Substitutions in a nanobody against a DUF4183 domain-containing protein

The nanobody covers a face of β-strands and adjoining loops on a DUF4183 domain-containing protein from Bacillales. The strands mix hydrophobic and charged side chains, while the loops offer polar groups and accessible backbone.

Target sequence, possibly one domain of the protein: MPLSIININVNVTGSSTRFFNILATTLTVADGTTIPATAFLNDSGVAATTFPIVTNGYYNFYVNGVLQEGDSYTISASELTFNTVTGLISAGTPLVVEAVEFVTTT

Starting nanobody sequence: EVQLVESGGGLVQPGGSLTLSCAASGFTSDIILMAWYRQAPGKKRELVAYIFSGGYTYYMKSVKGRFTISRDNAKNSVYLQMNSLRAEDTAVYYCAAFERYSYRLYWGQGTLVTVSS

Predicted structure:
């Protein structure tokens, strides 16, 4: 049987999952301060259990709509951690964790 | 132009009821969440309640069971039904809206609620 060349079609789908925390009280931030994933709500207003693990993509973190520098925080499945940052985040400030995942299909 | 317009504030006696309304316009994307904040003279602004577009609600402890937040997604409007009002509920009440793609909170001008004899 002769060899044939198979044409490979690749599609990339991006998705974004968002998690919201409207601070009920002013948060004092120091290096290593954490906020558990369970303090965040998804797009439907349901409390998160974990943040999704992103294998092909990235996270963004926003404080009142302002994108934070990538080295100023870490995201794990269980929590957001502030890195080398100090200050106050006032009550009523919206915090957003955005998980961006890319999926390749054929 | 983004606008949030509150109405329904006024003078009411202790134990009375009042309904606040807020209409949002000028947004180009979904309003994920609408909220009411209040600020009493000499106090910091505090979150009273919020409601997600999907209907999830949050209330601060001191108002839970007395206040009810609701929204009309078709009108981009939020309401606060305030029952069993107390003197400590006296404040300027601010409507706020959280837009999906800006990730920021927009504010209204405030409406005064006075609870006194």

Residues are numbered sequentially along each chain, not by an antibody scheme. At the start, binder I32, L33, Y50, F52 and Y56, in CDR1 and CDR2, together cover target F20, I22, L41 and G45. In CDR3, binder F98 and L105 lie over target F20, P94 and V96, R100 forms a salt bridge with target D43, and Y103 sits among target R18, Y62, V96 and E98. Framework Y37 hydrogen-bonds to the backbone of target G92. All structures and binding effects described here are inferred by computation, not measured.

Each trial modifies the reference, meaning the best design so far.

Trial 1 makes R104->A in CDR3, and the predicted effect on binding is favorable. Arginine and alanine both only graze target N64 and G65. Elsewhere, binder F52 gains contact with target S44, and binder R100 gains a backbone hydrogen bond with target R18. Shedding a long, little-used side chain may let the loops settle more closely. The variant becomes the reference.

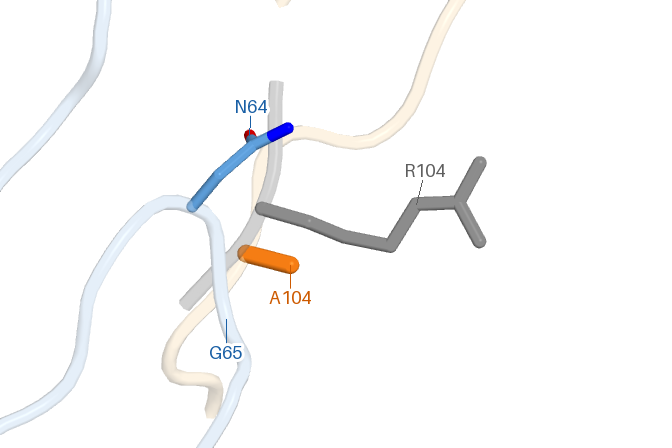
R104->A beside target N64 and G65, with the old side chain in gray, the new one in orange and target residues in blue. Only one of the repeated predictions is pictured each time, with dashes for its possible hydrogen bonds; the text goes by what most predictions agree on, which may be fewer bonds.

Trial 2 introduces I32->R in CDR1, a large predicted impairment. The isoleucine rests against target F20 and D43, whereas the variant cannot be placed reliably on the target. A long, charged side chain plausibly suits the F20 ring less well than a compact hydrophobic one. The substitution is dropped.

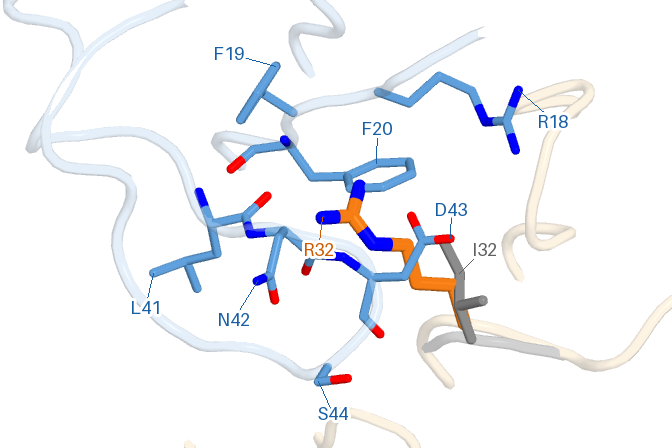
I32->R, laid onto the earlier design's pose, near target R18, F20 and D43.

Under Y56->S/Y103->K in trial 3, computed affinity holds about steady. In CDR2, S56 loses the tyrosine's contact with target L41 but hydrogen-bonds to the backbone of target G45. In CDR3, K103 gives up packing against target R18 and V96, keeps target Y62 and the backbone bond to target G65, and forms a salt bridge with target E98. The new polar interactions may offset the lost packing. The reference is unchanged.

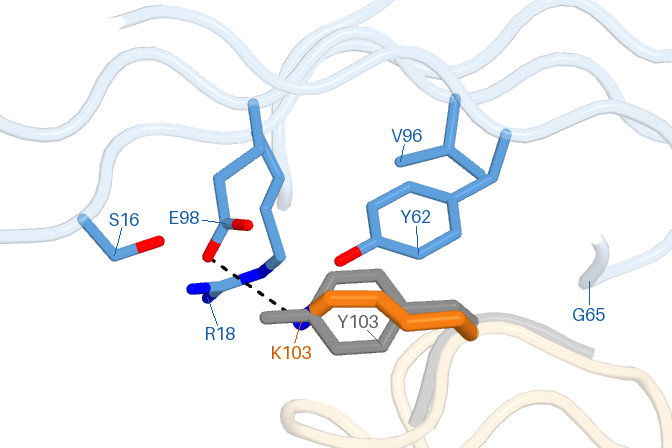
Y103->K among target R18, Y62, G65, V96 and E98.

Following Y58->N in trial 4, the nanobody is expected to bind less tightly. The CDR2 tyrosine lies against target A24, while asparagine makes no lasting contact, probably because it is too short. Binder Y58 stays.

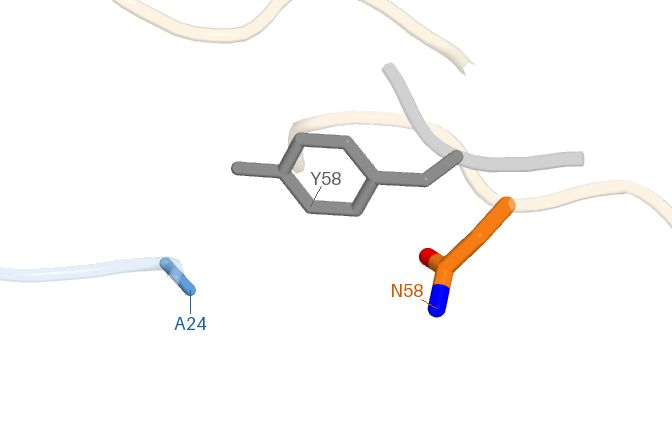
Y58->N beside target A24.

Trial 5, Y56->K/Y101->E/Y103->F, yields what is predicted to be a better binder. K56 keeps contact with target G45 and releases target L41. Binder Y58 now meets L41 and hydrogen-bonds to the G45 backbone, although binder F52 loses target F20. In CDR3, Y101 only brushes target R18, and E101 has no stable partner. F103 retains the tyrosine's packing and backbone bond without its hydrogen bond to target E98, suggesting that the hydroxyl is dispensable. No single substitution can be credited, and all three are carried forward.

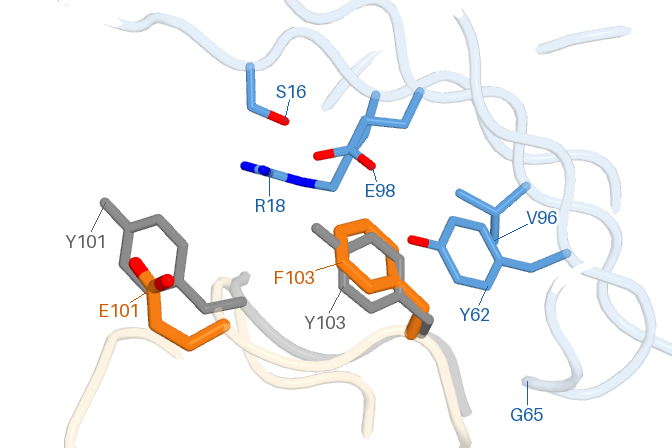
Y103->F and Y101->E with target R18, Y62, G65, V96 and E98.

Trial 6 makes Y58->F, and the modelled effect is unfavorable. Without the hydroxyl, the hydrogen bond to the backbone of target G45 disappears, as does contact with target L41. A polar group may help hold this ring against the target loop. The reference keeps its tyrosine.

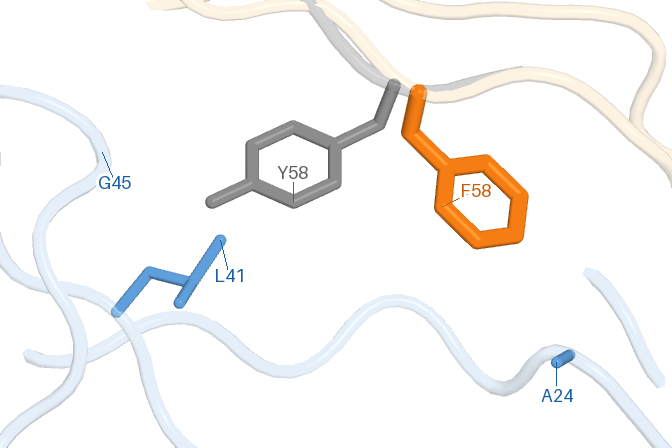
Y58->F near target A24, L41 and G45.

Trial 7 combines I32->M/Y50->G/R100->I, one substitution in each CDR, for a severe predicted impairment. No dependable binding mode emerges. In the reference, I32 touches target F20 and D43, Y50 covers target I22 and L41, and R100 pairs with target D43 while lying near the like-charged target R18. Removing the Y50 ring could leave a gap, but the three effects cannot be separated. None of the substitutions is kept.

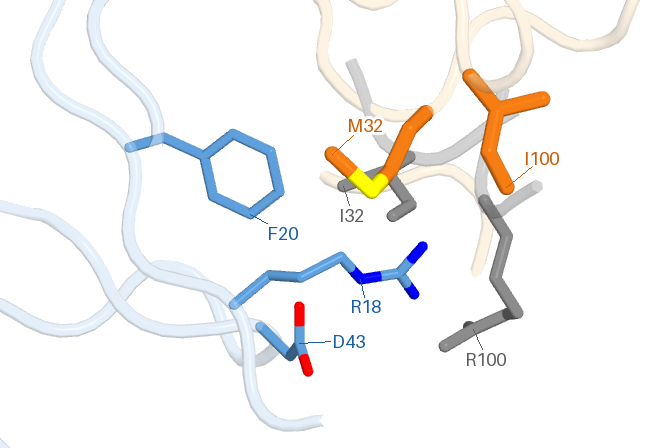
I32->M and R100->I with target R18, F20 and D43.

Under F103->L in trial 8, predicted affinity goes down. Leucine retains target R18, Y62 and the backbone bond to G65, but no longer reaches target V96 or E98. Binder Y58 also loses its hold on target L41 and G45. Leucine apparently spans less of this site than a ring and, unlike lysine, has no charge to compensate. Binder F103 remains.

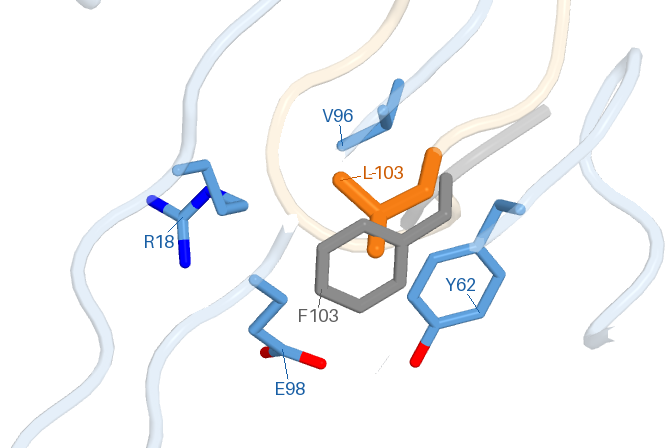
F103->L among target R18, Y62, V96 and E98.

Following Y50->W in trial 9, the nanobody is expected to bind far less tightly. This CDR2 position keeps target L41 but loses target I22. Framework L47 also leaves I22, binder I32 leaves target D43, and binder F103 leaves target E98. Such scattered losses suggest that the bulkier indole shifts the whole nanobody. The variant is set aside.

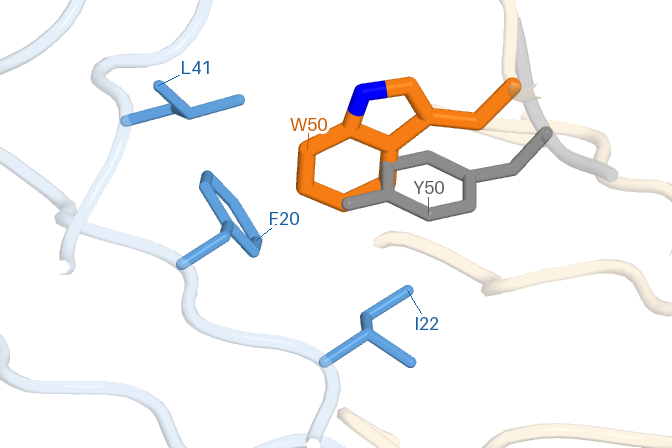
Y50->W beside target F20, I22 and L41.

Trial 10, Y50->F, gives a much worse binder by prediction. Phenylalanine lies against target I22 and L41 just as tyrosine does, so the contacts do not explain the result. The hydroxyl, the only chemical difference, seems to matter, and binder Y50 is retained.

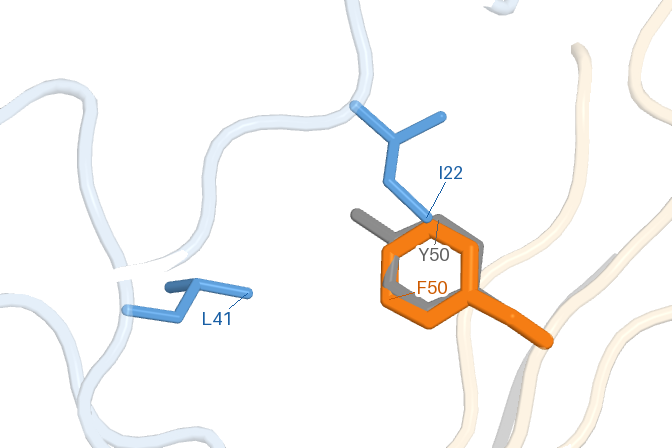
Y50->F beside target I22 and L41.

Trial 11 makes F52->R/Y58->M in CDR2, and the computed effect is strongly unfavorable. In the reference, F52 lies along target L41, D43, S44 and G45, and Y58 engages the same loop. The variant has no well-defined position on the target. Losing both rings probably weakens the hold on that loop, though the share of each is unknown. The reference stands.

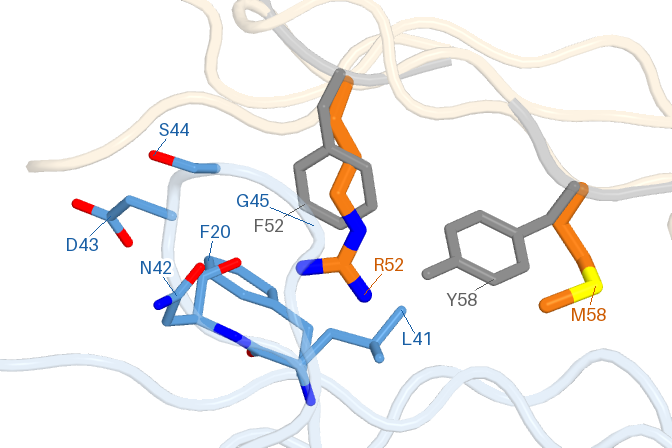
F52->R/Y58->M, laid onto the earlier design's pose, with target F20 and the loop from L41 to G45.

Trial 12 introduces G54->S in CDR2, a predicted improvement. Glycine makes no consistent contact, whereas serine touches target S44 and hydrogen-bonds to its backbone. A small polar side chain appears to add an anchor without disturbing its neighbors. S54 enters the reference.

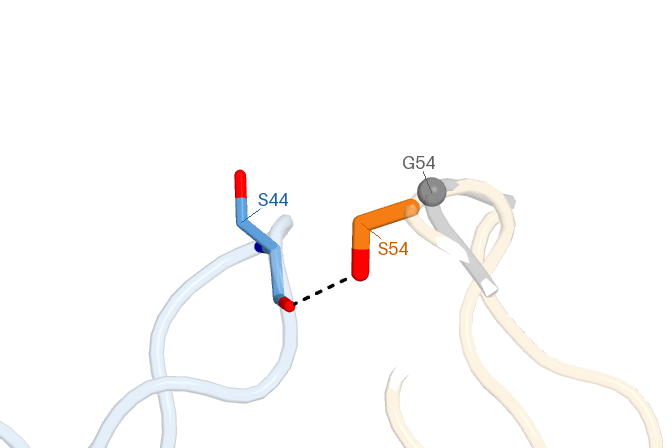
G54->S beside target S44.

Under Y58->H/E99->D in trial 13, modelled affinity goes up. H58 stays against target L41 without the hydrogen bond to target G45, so that bond is apparently not essential. In CDR3, E99 only skims target R18, and D99 makes no regular contact. Binder I32 gains target R18, and binder F52 regains target F20. Meanwhile, binder F98 loses target P94, and binder R100 loses both its backbone bond with target R18 and its salt bridge with target D43. The added packing may outweigh these losses, but neither substitution is tested alone. Both are carried forward.

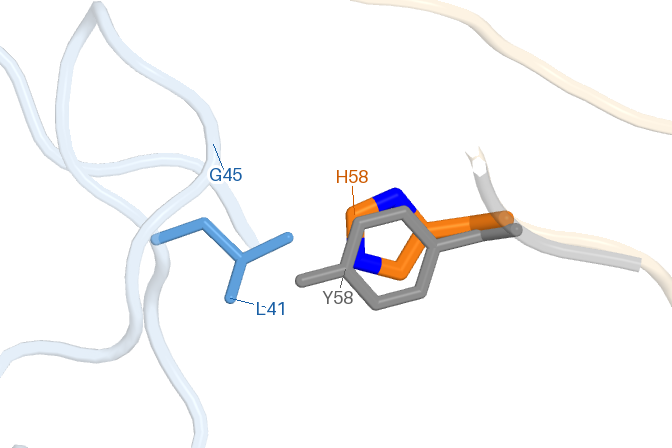
Y58->H beside target L41 and G45.

Following F103->L in trial 14, now on the updated reference, the nanobody is expected to bind far less tightly. Leucine again loses target V96 and E98, and this time the backbone bond to target G65 as well. Binder I32 parts from target R18 and D43. Binder F98 recovers target P94 and binder R100 its salt bridge, apparently without making up the difference. The lost backbone bond may contribute to the larger penalty than in trial 8. Phenylalanine is kept.

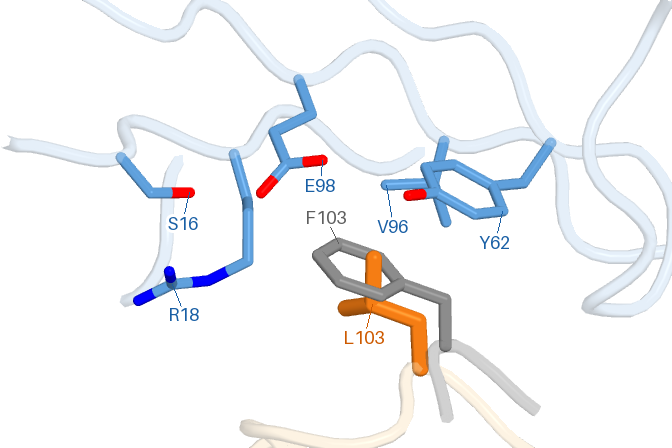
F103->L with target S16, R18, Y62, V96 and E98.

Trial 15, I32->K/R100->Y/L105->W, produces a far worse predicted binder, with no trustworthy placement on the target. In the reference, I32 contacts target R18, F20 and D43, R100 lies near the positive charge of target R18, and L105 rests on target P94. A positive charge at binder position 32 recalls trial 2, but either new CDR3 ring could also be responsible. All three substitutions are discarded.

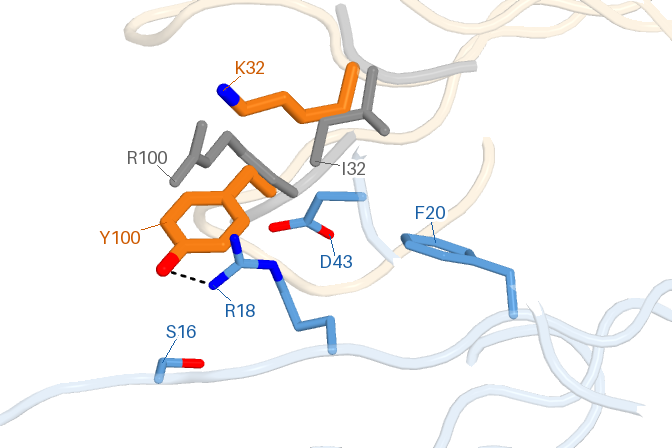
R100->Y and I32->K with target S16, R18, F20 and D43.

Trial 16 makes S54->K, and the predicted effect is unfavorable. Lysine still touches and hydrogen-bonds to target S44, but serine's bond to the backbone is gone. A long, flexible side chain probably anchors this loop less firmly than a short one. Binder S54 stays.

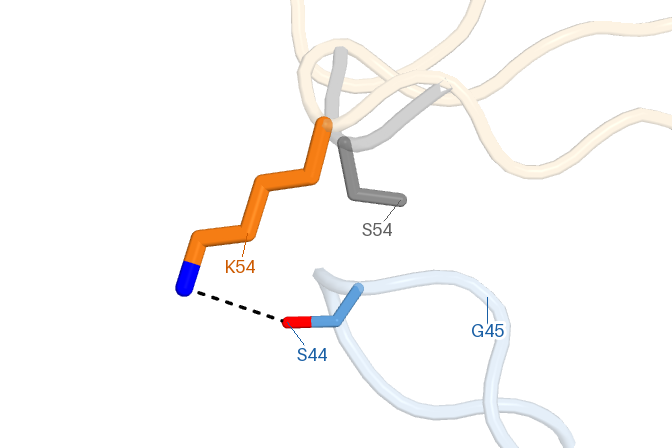
S54->K beside target S44 and G45.

The best design overall is that of trial 13, which carries G54->S/Y56->K/Y58->H/E99->D/Y101->E/Y103->F/R104->A. It is predicted to bind far better than the starting nanobody, and its interface is modelled with confidence.

Final nanobody sequence: EVQLVESGGGLVQPGGSLTLSCAASGFTSDIILMAWYRQAPGKKRELVAYIFSSGKTHYMKSVKGRFTISRDNAKNSVYLQMNSLRAEDTAVYYCAAFDRESFALYWGQGTLVTVSS

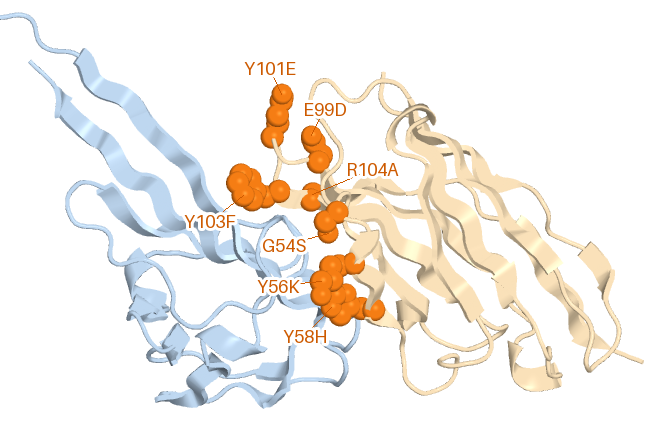
The whole final complex, with the target in pale blue, the binder in pale orange and side chains that differ from the start as orange spheres.

Against this target, the predictions favor hydrophobic and aromatic cover of the strands. Binder I32, L33, L47, Y50, F98 and L105 supply it over target F20, I22, P94 and V96, with framework Y37 bonded to the backbone of target G92. Of these positions, only 32 and 50 are varied alone, and they favor isoleucine and tyrosine, respectively. Binder position 103 is well served by an aromatic ring that spans target R18, Y62, V96 and E98 while its backbone pairs with target G65.

Along the target loop from L41 to G45, the favored binder has phenylalanine at 52, a small hydrogen-bonding serine at 54 and a ring with a polar group, histidine or tyrosine, at 58. Binder position 56 appears more tolerant, and alanine suffices at 104. The predictions disfavor a long, positive side chain at binder position 32, phenylalanine or tryptophan at 50, lysine at 54, asparagine or phenylalanine at 58, and leucine at 103.